Client: How does a small protein grip a surface where aromatic and aliphatic side chains lie among charged ones? The target is a ferredoxin from Rhodobacterales, and the design is an 86-residue minibinder.

Target sequence: MFIIITDKPGEYSSELDANVQPVESWKYIFYGKQQATFTIGEVTSEDARIKIIDAQDASCVNSVPSKFFGDFSDIEAARAEINELIHFSDIDARLEKV

Starting binder: GPPKFKLDIKLKEDKNGKYEIIVEVEDLESGKKVTLSASGLTKNEANFIINFIKRAAEDAAGAKKAQDAMAAIVIETRMLFMQFQQ

Consultant: It has to cover the greasy parts while leaving polar groups with partners or water. All structures and binding effects here are computed, not measured. Each trial makes swaps in the parent sequence, the best design so far.

Client: Do F52Q and M70E reduce the binder's affinity for the target?

Consultant: No, they raise the predicted affinity, and both enter the parent sequence. On binder helix 1, F52 lies against target E11, Y12 and D54, while Q52 keeps only Y12. On helix 2, E70 meets target F88 as methionine does. An amide may suit those acidic neighbours better than a ring, but neither swap is isolated.

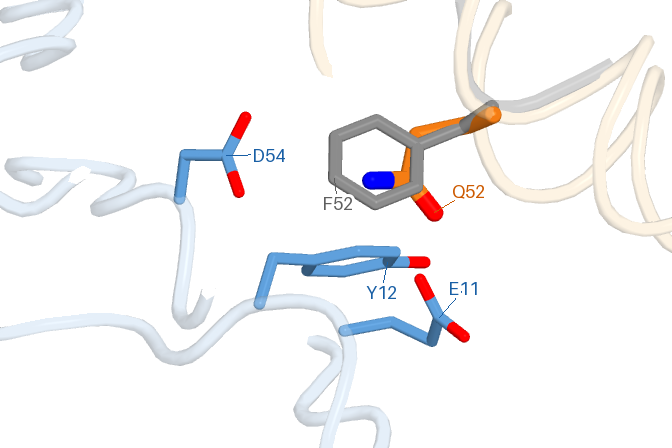
F52Q beside target E11, Y12 and D54, with the old side chain gray, the new one orange and target residues blue. In every panel, a dashed line is a polar contact in that particular model; the description keeps to bonds found in a majority of the models.

Client: Would I75M with R78M be a step backward?

Consultant: Yes, predicted binding worsens sharply, with no reliable placement on the target. In helix 2, I75 rests on target Y28 and I86, and R78 hydrogen-bonds to the backbone of target L85 and H87. Methionine cannot supply those bonds, though either swap could be responsible.

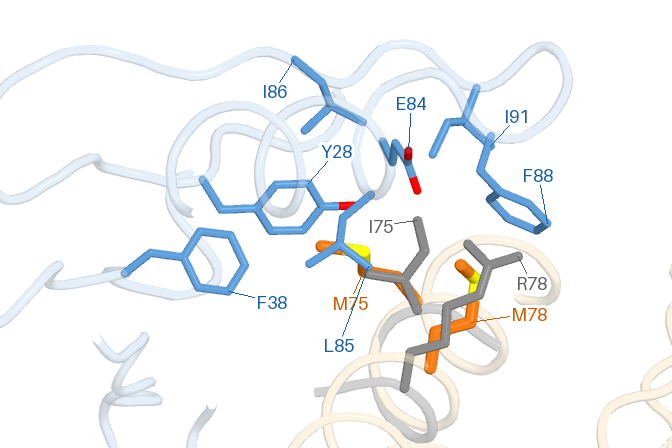
I75M and R78M near target Y28, L85, I86 and F88.

Client: Would you keep the I75V, Q85I variant or drop it?

Consultant: Drop it; modelled binding suffers badly. V75 still reaches target Y28 and I86, and binder position 85, in the tail, only grazes target F68 either way. Valine may fill the space less well, but the contacts don't explain so large a loss.

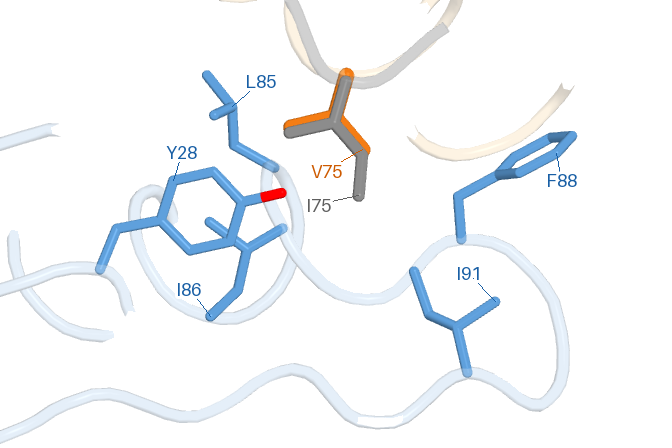
I75V near target Y28 and I86.

Client: For A71I, which way does binding move?

Consultant: Steeply downward, in the prediction. A71, on helix 2, nestles among target F30, F88 and I91. Isoleucine loses F30, and binder V34 and E70 come away from F88, suggesting that the extra bulk pries the surfaces apart.

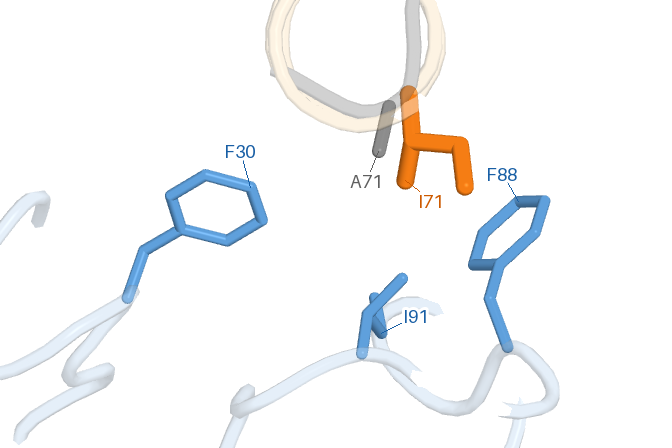
A71I among target F30, F88 and I91.

Client: Q52N and A71E: keep or toss?

Consultant: Toss; expected binding is far worse, and no trustworthy complex emerges. Asparagine shortens the side chain touching target Y12, while glutamate brings bulk and charge into alanine's hydrophobic niche. I suspect the latter, though the swaps come together.

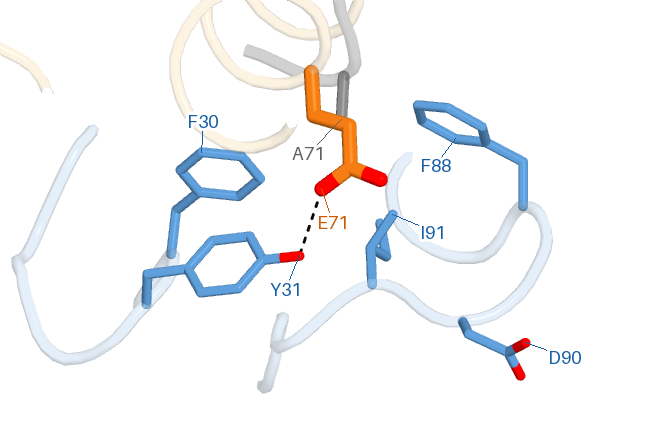
A71E near target F30, F88 and I91.

Client: Is F48V with E70Q a gain in affinity?

Consultant: No, computed affinity falls greatly. F48, on helix 1, spans target Y12, I52, D54 and C60, whereas valine just brushes D54. Q70 retains target F88, so the missing ring is the likelier cause.

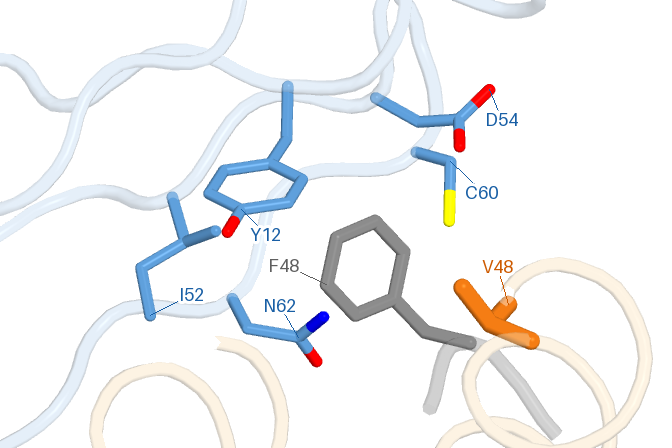
F48V near target Y12, I52, D54 and C60.

Client: Does Q67N reduce affinity?

Consultant: No, it raises the predicted affinity and joins the parent sequence. On helix 2, Q67 hydrogen-bonds to target S89 and touches I91. Asparagine instead bonds to the backbone of S89 and D90, so the shorter amide seems better matched to this target loop.

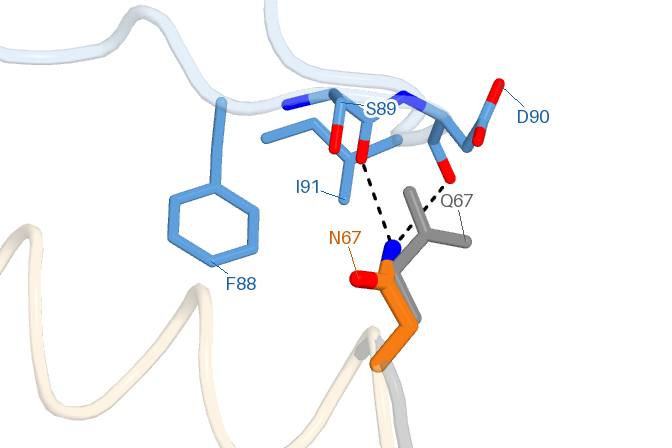
Q67N beside target S89, D90 and I91.

Client: Would R78V be a step backward?

Consultant: Yes, a long one in the model, which finds no convincing bound arrangement. Valine has neither arginine's reach along target L85 nor its donors for the backbone of L85 and H87. Those interactions probably anchor helix 2.

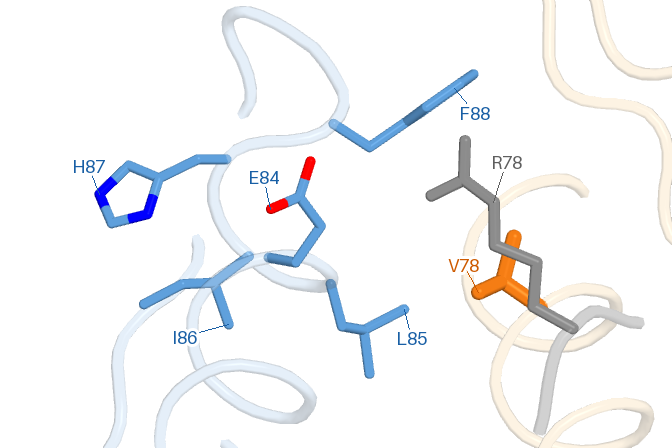
R78V near target L85 and H87.

Client: Would you keep R55K with V74I?

Consultant: Drop the pair; predicted binding suffers. R55, on helix 1, forms salt bridges with target E11 and D54; lysine keeps E11 but trades D54 for a hydrogen bond to Q56. On helix 2, I74 touches target F88 as valine does. Arginine's broad tip may bridge the acids better, though I74 could share the blame.

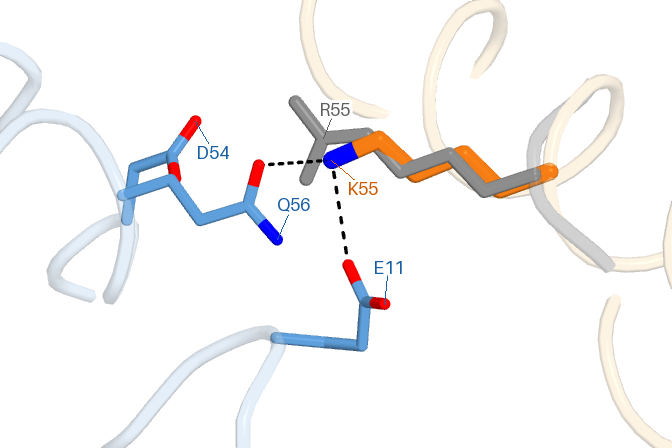
R55K near target E11, D54 and Q56.

Client: Which direction does E70A take binding?

Consultant: No real change is predicted, so E70 stays. Alanine nearly loses touch with target F88, which suggests that the glutamate's contact contributes little.

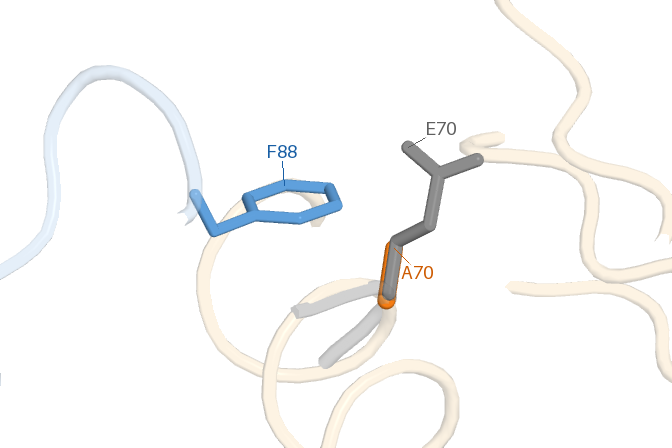
E70A beside target F88.

Client: Q85R: keep or toss?

Consultant: Either; modelled binding is about the same, and the parent sequence keeps Q85. This tail glutamine skims target F68. Arginine also skims F72 and E81, apparently too lightly to matter.

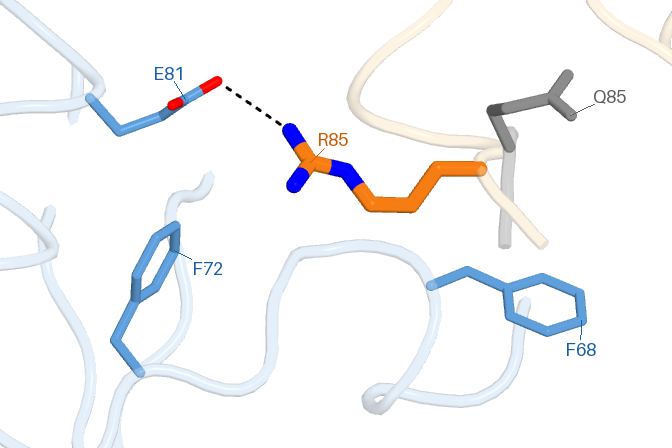
Q85R near target F68, F72 and E81.

Client: Do E76D and Q86L bring a gain in affinity?

Consultant: Yes, predicted affinity improves, and both are carried forward. On helix 2, D76 preserves the salt bridge to target K8 with a shorter side chain. At the binder's end, L86 adds target K67 to the existing F68 contact, and binder M79 gains target T6 and A36. Leucine plausibly suits that ring and lysine's hydrocarbon stem, but the credit cannot be divided.

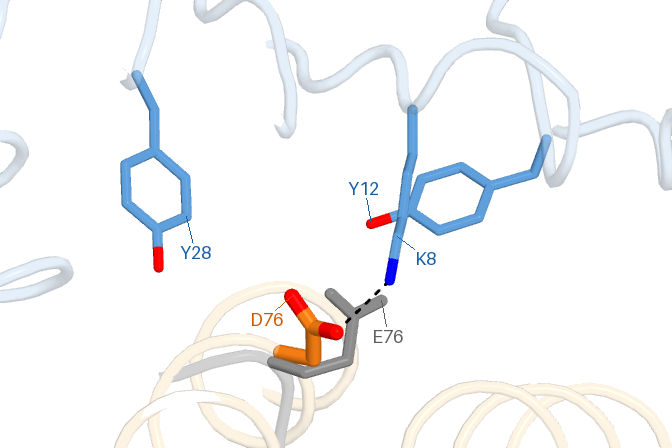
E76D near target K8, Y12 and Y28.

Client: Do R78K and F84L reduce affinity?

Consultant: Yes, they reduce it in the prediction. K78 bonds to the backbone of target E84 and L85, giving up H87. F84, late in helix 2, covers target I52, N62 and V64, while leucine reaches only I52. Either loss could matter.

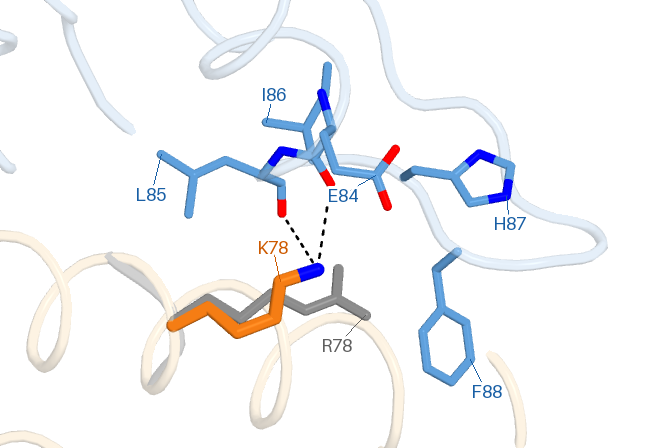
R78K near target E84, L85 and H87.

Client: Would R78K alone be a step backward?

Consultant: Yes, computed binding worsens. Lysine still lies along target L85, but here makes no backbone hydrogen bonds. Positive charge is apparently not enough without arginine's spread of donors.

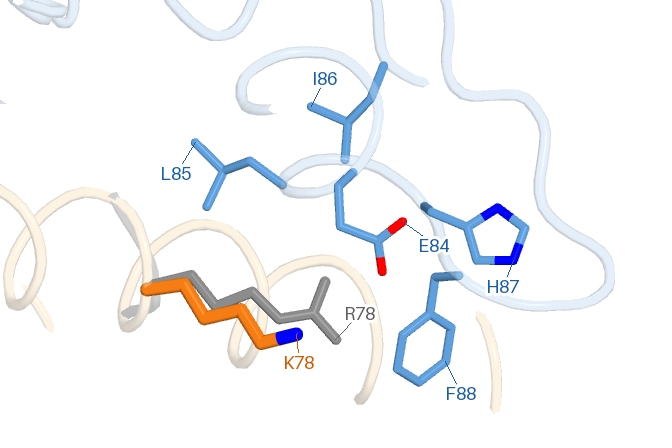
R78K alone, near target L85 and H87.

Client: Would you keep or drop N44D with F84L?

Consultant: Drop it; expected binding suffers. Position 44, on helix 1, hardly meets target N62 either way. L84 again loses target N62 and V64, and binder E45 also leaves N62. That recurring pattern points to the lost ring, although F84L is not isolated.

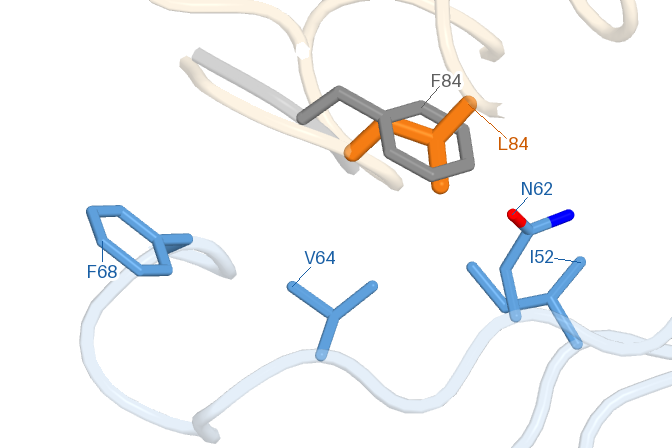
F84L near target I52, N62 and V64.

Client: Which way does binding go with F48H and Q52V?

Consultant: Far downward in the prediction, with no dependable docking. Histidine puts a smaller, polar ring where F48 covers target Y12 and I52. Valine cannot make the side-chain hydrogen bond that Q52 now offers the backbone of target E11. Both may contribute.

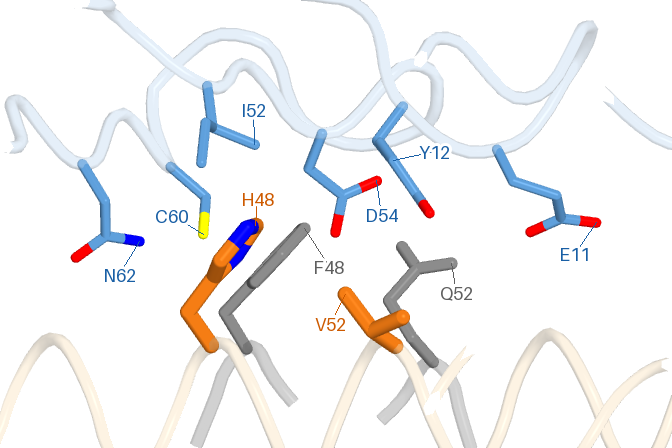
F48H and Q52V, laid onto the earlier design's pose, near target E11, Y12, I52 and D54.

Client: A56I and A72M: keep or toss?

Consultant: Either; predicted binding hardly shifts, so the parent sequence stands. Position 56, on helix 1, stays at the fringe of target K8, and M72, on helix 2, touches target F30 as alanine does. There seems to be room for bulk, but little reward.

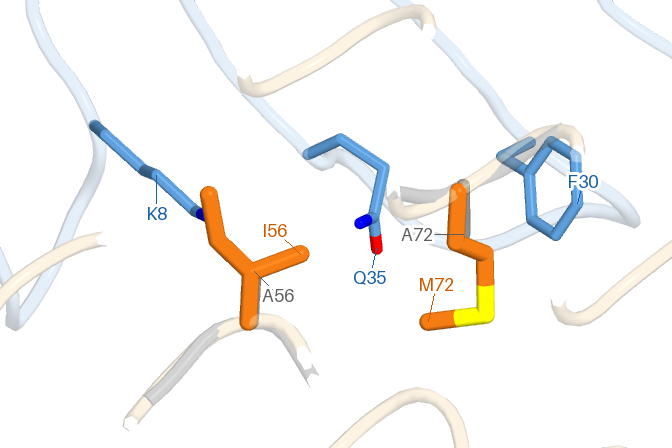
A72M and A56I near target K8, F30 and Q35.

Client: Which design is best overall?

Consultant: The one carrying F52Q, Q67N, M70E, E76D and Q86L. Its modelled interface is confident, and it is predicted to bind far better than the start.

Final binder: GPPKFKLDIKLKEDKNGKYEIIVEVEDLESGKKVTLSASGLTKNEANFIINQIKRAAEDAAGAKKANDAEAAIVIDTRMLFMQFQL

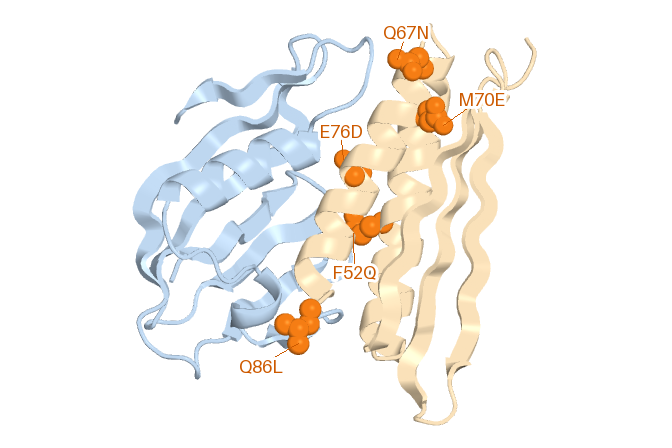
The final complex, target pale blue and binder pale orange, with side chains that differ from the start as orange spheres.

Client: What does this target want from a binder?

Consultant: The predictions favor arginine at binder position 78 for the backbone of target L85 and H87, asparagine at 67 for the S89–D90 loop, and small alanine at 71 beside F88 and I91. On evidence from paired swaps, they also favor phenylalanines at 48 and 84 around target I52, isoleucine at 75 against Y28 and I86, and arginine at 55 between E11 and D54. Q52, D76 and L86 belong to favored combinations, while positions 56, 70, 72 and 85 appear tolerant.

They argue against adding bulk or charge at 71, shrinking the aromatic rings at 48 and 84, and replacing either of those arginines, even with lysine.